Side-chain replacements in a nanobody against a deazaflavin-dependent oxidoreductase

The target was a nitroreductase family deazaflavin-dependent oxidoreductase from Intrasporangiaceae.

Target sequence: MDVTDLRPTGSCELTTTGRRSGAGRRIEIWYVVVDGEVVVTGTPGRRDWLANLRADPRARLHLTGPERDVDVVATEVTDPAARRALVREIWRVQPWYSRQGHSLDSWVARAPIVTLRRAESRAA

Starting nanobody, numbered sequentially along the chain: EVQLVESGGGLVQPGRSLTLSCAASGFDIDNMIVGWYRQAPGKQRELVAAILASGTRYADSVKGRFTISRDNAKNSIYLQMNSLRPEDTALYYCAAGIEGDYYDYWGQGTQVTVSS

The predicted pose of the binder on its target:
């Protein structure tokens, strides 16, 4: 995904497919940009949006500066070493995450962490 | 220590007003989604009002009567409740988070009772 005109972190909306209903589920969420990738995450704990993405990784990202909708495919980061490295970068880019009373080990074990990449069109 | 602490609840007569306050400590509410929820006995907890980046939401039952506000400098969230009715009787909780439909922090609640 081309991130050259995105702030390093900000608010956006994400539309996932509800795993039970099949309907679009649109929520407000923060994003961070790490190594040219858009990441969505949260404090340790379960998330409906992650469960939805596990069932169907196709989603739509709604951005506001400039305003645009992007079809994306989600990839969950599952490897503990990769999660640890990424959490450190997430905390550096958006320090609010590091101040919520959860240890690095807790984030590595239980934080929802997903990268979003632009969905490829069949034309290419 | 990370806390949200509600205050300002009490017993009031129908038609009167009450202001709830919620003080955050141990974290900064700036740029977060903040909200008020309530739970009456035997009922599920329900949204009253929330401030999101996209705008302010209110439950239909309180529109025009309740106003949510925030003061980031005081790290506080407020609920102005006007024209109170007996059906507004509930335990009121404040909450804060960074995602819609998920709140990282919840208060213990403050009781509001509207009765003659």
């Amino acid at each position: 995904m081309d991130v050259t005109d995105l702030r390093p972190t900000g608010s956006c909306e994400l539309t996932t497919t509800g795993r039970r209903s099949g309907a679009g589920r649109r929520i407000e969420i923060w994003y961070v940009v790490v190594d040219g990738e858009v990441v969505v995450t949260g404090t340790p704990g379960r998330r409906d949006w992650l469960a939805n993405l596990r069932a169907d990784p196709r989603a739509r990202l709604h951005l506001t500066g400039p305003e645009r909708d992007v079809d994306v495919v989600a990839t969950e980061v599952t490897d503990p070493a990769a999660r640890r490295a990424l959490v450190r970068e997430i905390w550096r880019v958006q320090p609010w995450y590091s101040r919520q009373g959860h240890s690095l080990d807790s984030w590595v074990a239980r934080a929802p962490i997903v990268t979003l990449r632009r969905a490829e069109s069949r034309a290419a | 220590e990370v806390q949200l602490v509600e205050s300002g609840g009490g017993l009031v007569q129908p038609g009167r007003s009450l202001t709830l306050s919620c003080a955050a400590s141990g974290f900064d509410i700036d740029n977060m989604i903040v909200g008020w929820y309530r739970q009456a006995p035997g009922k599920q907890r329900e949204l009253v009002a929330a401030i999101l980046a996209s705008g302010t939401r209110y439950a239909d039952s309180v529109k025009g009567r309740f106003t949510i506000s925030r003061d980031n400098a005081k790290n506080s969230i407020y609920l102005q409740m006007n024209s109170l009715r007996p059906e507004d009787t509930a335990l009121y909780y404040c909450a804060a988070g960074i995602e819609g439909d998920y709140y990282d922090y919840w208060g213990q609640g403050t009781q509001v009772t509207v009765s003659s």

However plausible they seem, all structures and binding effects here were computed, not measured.

The replacement M32→F, in the nanobody's CDR1, ranked lower than the starting design, which served as the template. Methionine had rested against the target's W96, whereas the phenylalanine mutant could not be placed with confidence. A rigid ring may fit poorly where a flexible chain can adapt.

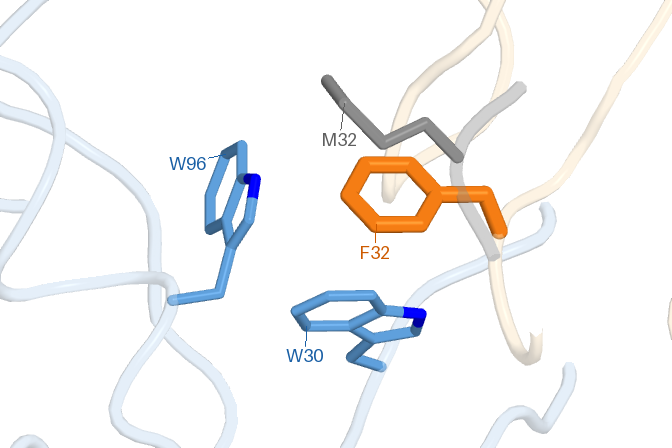
M32→F near target W30 and W96, with the old side chain gray, the new one orange and target residues blue. Here and below, any dashes link polar atoms that lie close in one sampled model; the text follows the consensus of the predictions, so the two can differ.

With Y102→D in CDR3, predicted binding was far weaker. Tyrosine had lain against the target's R47, and the mutant gave no reliable binding geometry. Although aspartate might be expected to attract arginine, a broad ring seemed more useful here than an opposite charge.

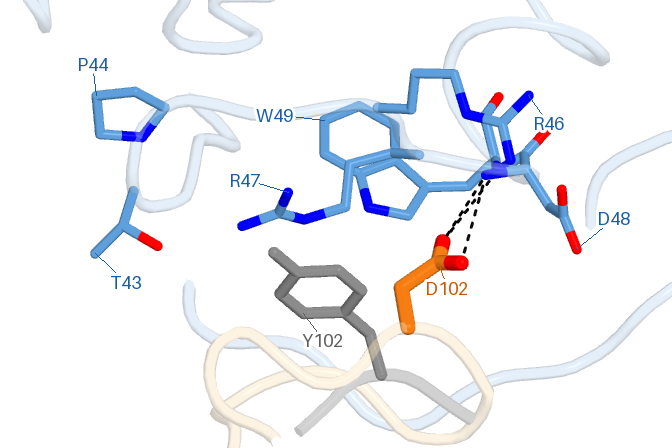
Y102→D beside target T43, P44, R46 and R47.

N31→S in CDR1 left the ranking about the same. Asparagine and serine both only grazed the target's W30, so there was apparently little to gain or lose.

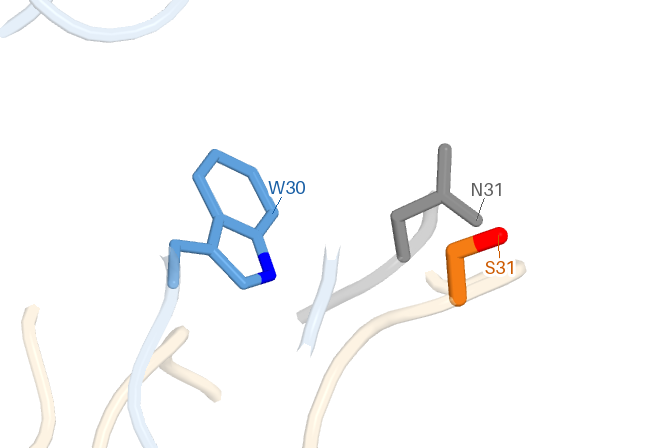
N31→S next to target W30.

The calculation strongly disfavored E99→Y in CDR3. Glutamate had formed a salt bridge with target R47 and a hydrogen bond to W49, while packing against I29 and R47. No trustworthy complex emerged with tyrosine, probably because it removed the charge and added bulk at a site suited to a carboxylate.

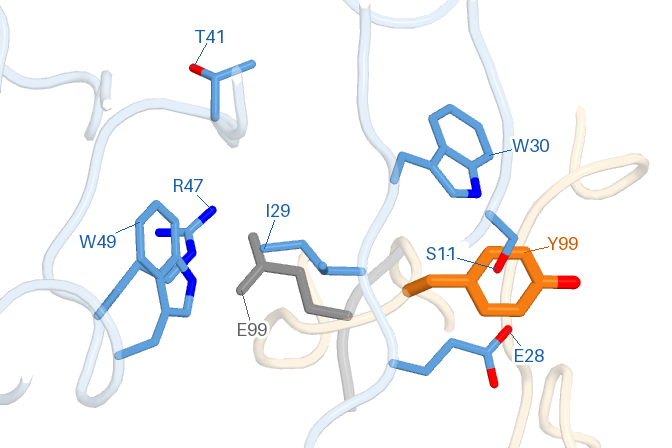
E99→Y, laid onto the template's pose, among target I29, R47 and W49.

A53→R in CDR2 made predicted binding stronger, and this mutant became the template. Alanine had offered only a backbone hydrogen bond to target E28. Arginine kept it, packed against the target's S11 and E28, and hydrogen-bonded to T64, while the nanobody's neighboring S54 gained a hydrogen bond to E28. The long polar side chain appeared to reach partners inaccessible to a methyl group.

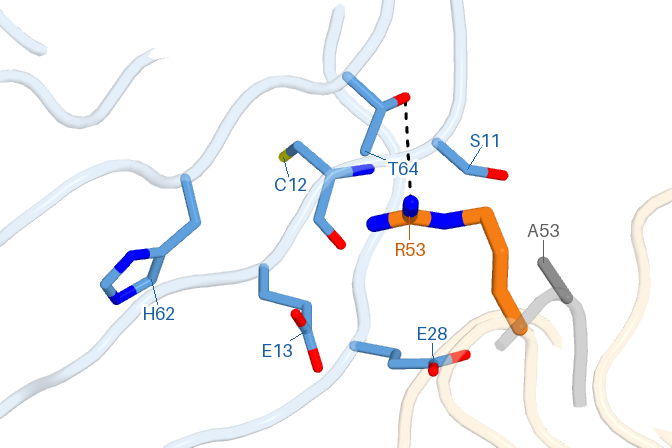
A53→R with target S11, E28 and T64.

Next door, S54→M ranked about level with the new template. Methionine preserved the backbone hydrogen bond to target E28 but exchanged serine's side-chain bond for packing against target E13 and E28. The trade seemed even, and serine stayed.

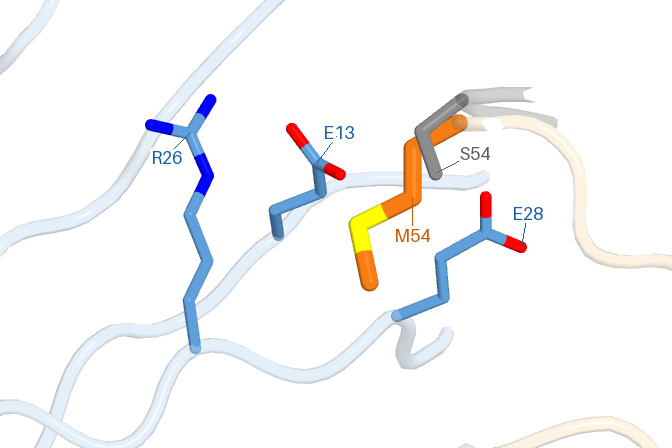
S54→M near target E13, R26 and E28.

Y105→F in CDR3 weakened predicted binding. Tyrosine had both packed against and hydrogen-bonded to the target's W96 and Q100, and phenylalanine retained only the packing. Since the two residues differ by just a hydroxyl, that group most likely contributed something the ring could not.

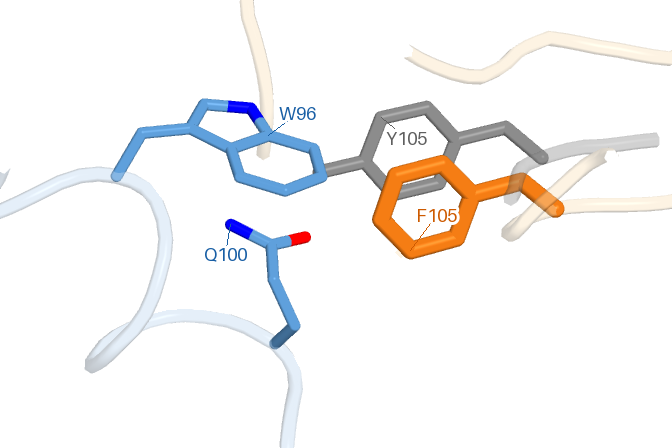
Y105→F beside target W96 and Q100.

The CDR3 mutant D101→S ranked far lower. Aspartate had merely brushed target R25 and I27, and serine made no consistent contact. So small a change in contacts did not explain so large a penalty, though the charge or an influence on loop shape may have mattered.

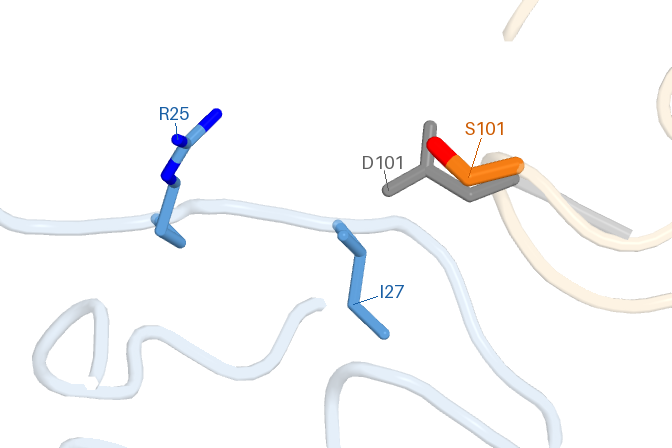
D101→S with target R25 and I27.

Y105→L was disfavored by the calculation. Leucine lost tyrosine's hydrogen bonds and packing with target W96 and Q100, keeping only a faint touch on Q100. Elsewhere, nanobody V2 met target R99, nanobody F27 met target W96, and nanobody I98 gained a backbone hydrogen bond with target W30. These additions apparently could not make up for the tyrosine.

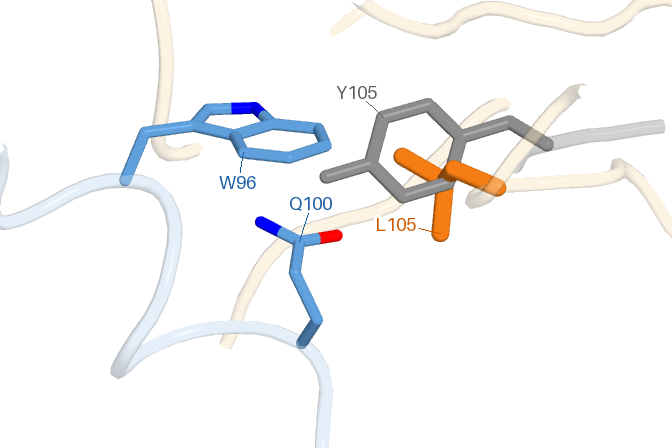
Y105→L next to target W96 and Q100.

For G100→S in CDR3, predicted binding was far stronger, and the replacement joined R53 in the template. Serine kept glycine's backbone-to-backbone hydrogen bond with target E28, added a hydrogen bond to that residue's backbone, and packed against it. Nearby, nanobody I98 formed a backbone bond with target W30, and nanobody D101 settled against target I27. Besides supplying a hydroxyl, serine may have steadied a loop that glycine had left flexible.

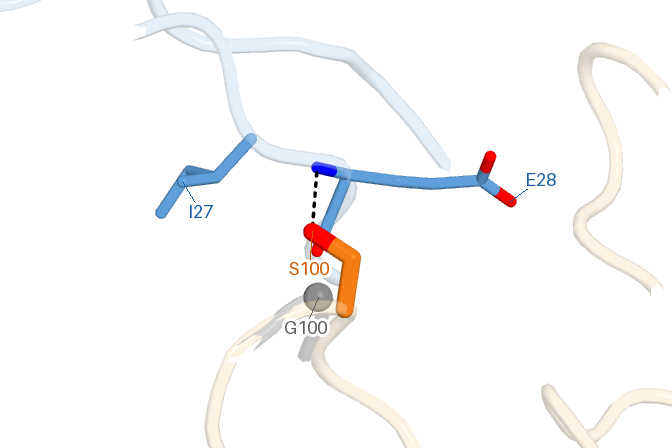
G100→S beside target I27 and E28.

D104→L in CDR3 ranked lower than this template. Aspartate had hydrogen-bonded to target T43 and packed against W96, while leucine touched both without the bond. The nanobody also lost M32's packing and Y105's hydrogen bond with target W96, as well as I98's backbone bond with target W30, and its D101 came close to the like-charged target D48. Removing a polar anchor seemed to disturb the wider interface.

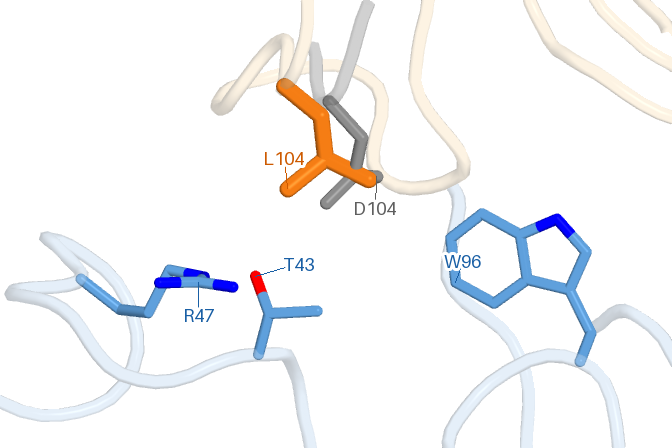
D104→L among target T43, R47 and W96.

S100→R was heavily disfavored in the calculation. Serine had fitted closely against the backbone of target E28, but the arginine mutant had no dependable placement. There was probably too little room along that strand for such a long side chain.

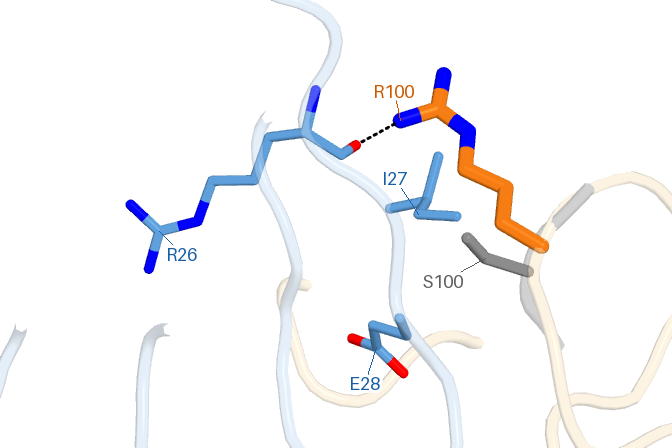
S100→R near target R26, I27 and E28.

I98→P in CDR3 ranked higher and was carried into the template. Isoleucine had packed against target W30, W96 and Y97. Proline kept both tryptophans but gave up Y97 and the backbone bond with W30, while nanobody M32 gained packing against W30. The contacts alone did not clearly account for the gain, and proline may have helped by restricting the loop to a suitable shape.

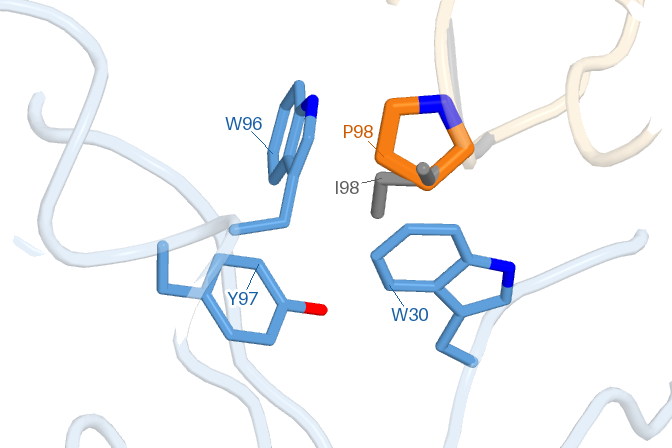
I98→P with target W30, W96 and Y97.

Predicted binding was essentially unchanged by Y102→F, so tyrosine remained. Phenylalanine lay against target R47 just as tyrosine had. Unlike the hydroxyl of nanobody Y105, this one appeared dispensable.

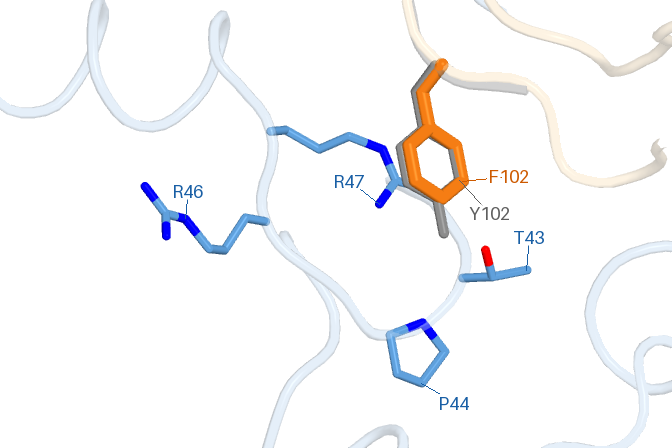
Y102→F beside target T43, P44, R46 and R47.

The calculation had no real preference for or against E99→D, and the template kept glutamate. Aspartate preserved the salt bridge to target R47, the hydrogen bond to W49 and the contact with I29, losing only the packing against R47. Nanobody R53 gained hydrogen bonds to target T64 and the S11 backbone, and nanobody P98 gained a backbone bond with target W30. Set beside the tyrosine mutant, this suggested that the carboxylate mattered more than its exact reach.

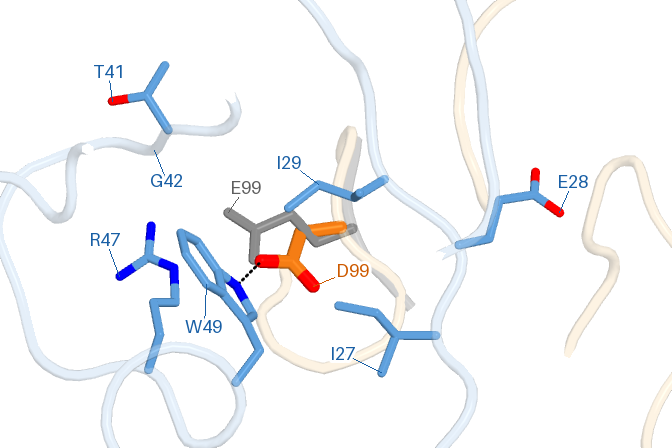
E99→D among target I29, R47 and W49.

L52→M in CDR2 ranked alongside the template and was not adopted. Leucine had packed against target E28, which methionine only skimmed, so that contact probably contributed little.

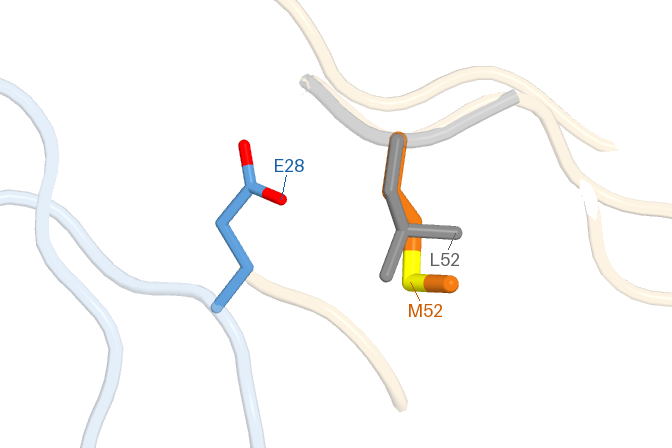
L52→M next to target E28.

S54→I made no appreciable difference to predicted binding. Isoleucine held the backbone hydrogen bond to target E28, lost the side-chain bond and leaned on target E13. As with methionine, new packing seemed to offset the lost polar contact, and serine was retained.

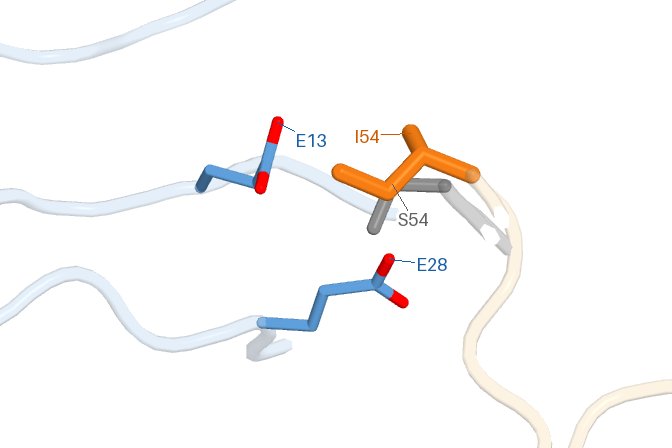
S54→I with target E13 and E28.

With Y102→W, the ranking hardly moved, leaving the template as it was. Tryptophan maintained the contact with target R47 and extended to G45, without evident benefit. The similar standing of tyrosine, phenylalanine and tryptophan, given the steep cost of aspartate, pointed to a preference for an aromatic face against the arginine.

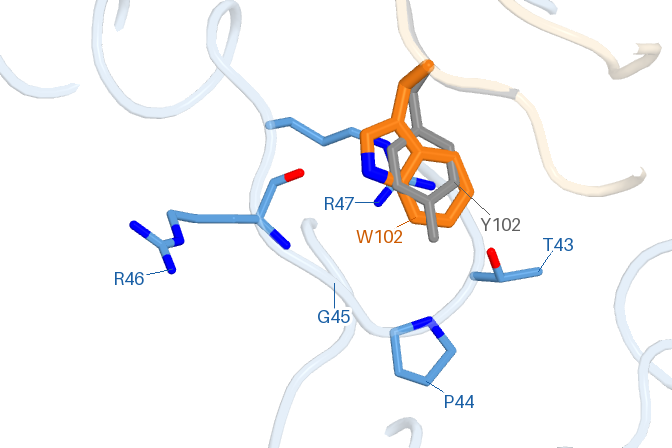
Y102→W near target P44, G45 and R47.

D104→F gave much weaker predicted binding. Phenylalanine packed against target T43, W96 and Q100 but could not reproduce aspartate's hydrogen bond to T43. Although nanobody P98 gained a backbone bond with target W30, nanobody Y105 lost its packing against target Q100, and in CDR2, R53 and S54 lost their side-chain bonds to target S11 and E28, respectively. As with leucine, hydrophobic bulk here appeared to cost contacts elsewhere.

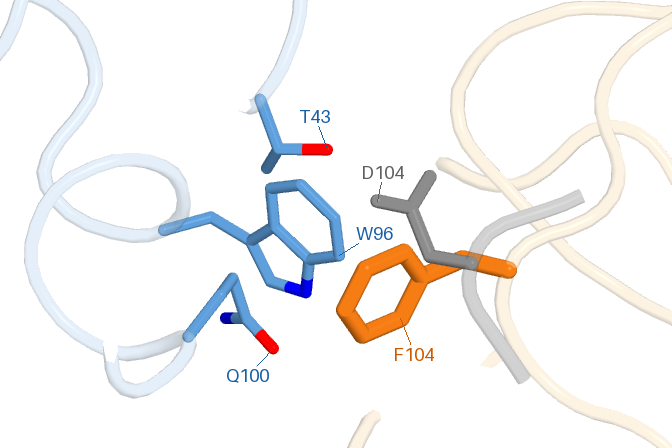
D104→F beside target T43, W96 and Q100.

The best design of the series carried A53→R + I98→P + G100→S. It ranked far higher than the start, and its interface was predicted with confidence.

Final sequence: EVQLVESGGGLVQPGRSLTLSCAASGFDIDNMIVGWYRQAPGKQRELVAAILRSGTRYADSVKGRFTISRDNAKNSIYLQMNSLRPEDTALYYCAAGPESDYYDYWGQGTQVTVSS

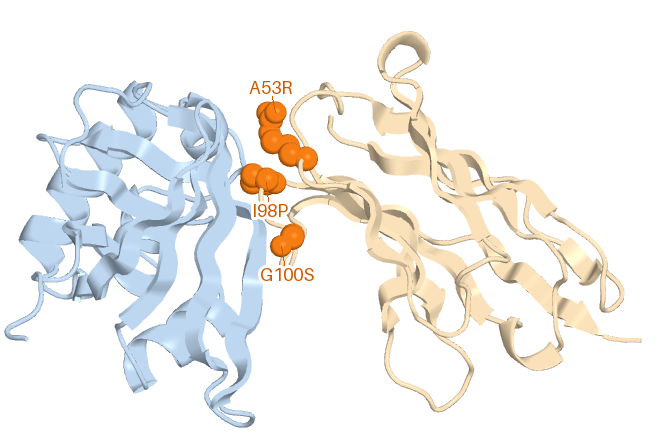
The whole final complex, with the target pale blue, the nanobody pale orange and the side chains of A53→R + I98→P + G100→S as orange spheres.

Overall, the predictions favored a nanobody whose CDR3 followed the target's I27 to W30 strand while also engaging target R47, W49 and W96. Along that strand, they preferred serine at nanobody position 100 to glycine or arginine, and proline at 98 to isoleucine. Target R47 was best served by an acidic residue at nanobody position 99 and an aromatic ring at 102. Around target T43, W96 and Q100, the calculation favored the hydrogen-bonding side chains of nanobody D104 and Y105. In CDR2, it favored arginine at 53, reaching target S11 while its backbone held E28.

Nanobody positions 31, 52 and 54 tolerated the replacements tried but gained nothing from them. The predictions argued against added bulk at 32, 99 or 100, hydrophobic residues at 104, and loss of the ring at 102 or the hydroxyl at 105. They also favored keeping D101, whose sparse contacts were a poor guide to the cost of replacing it.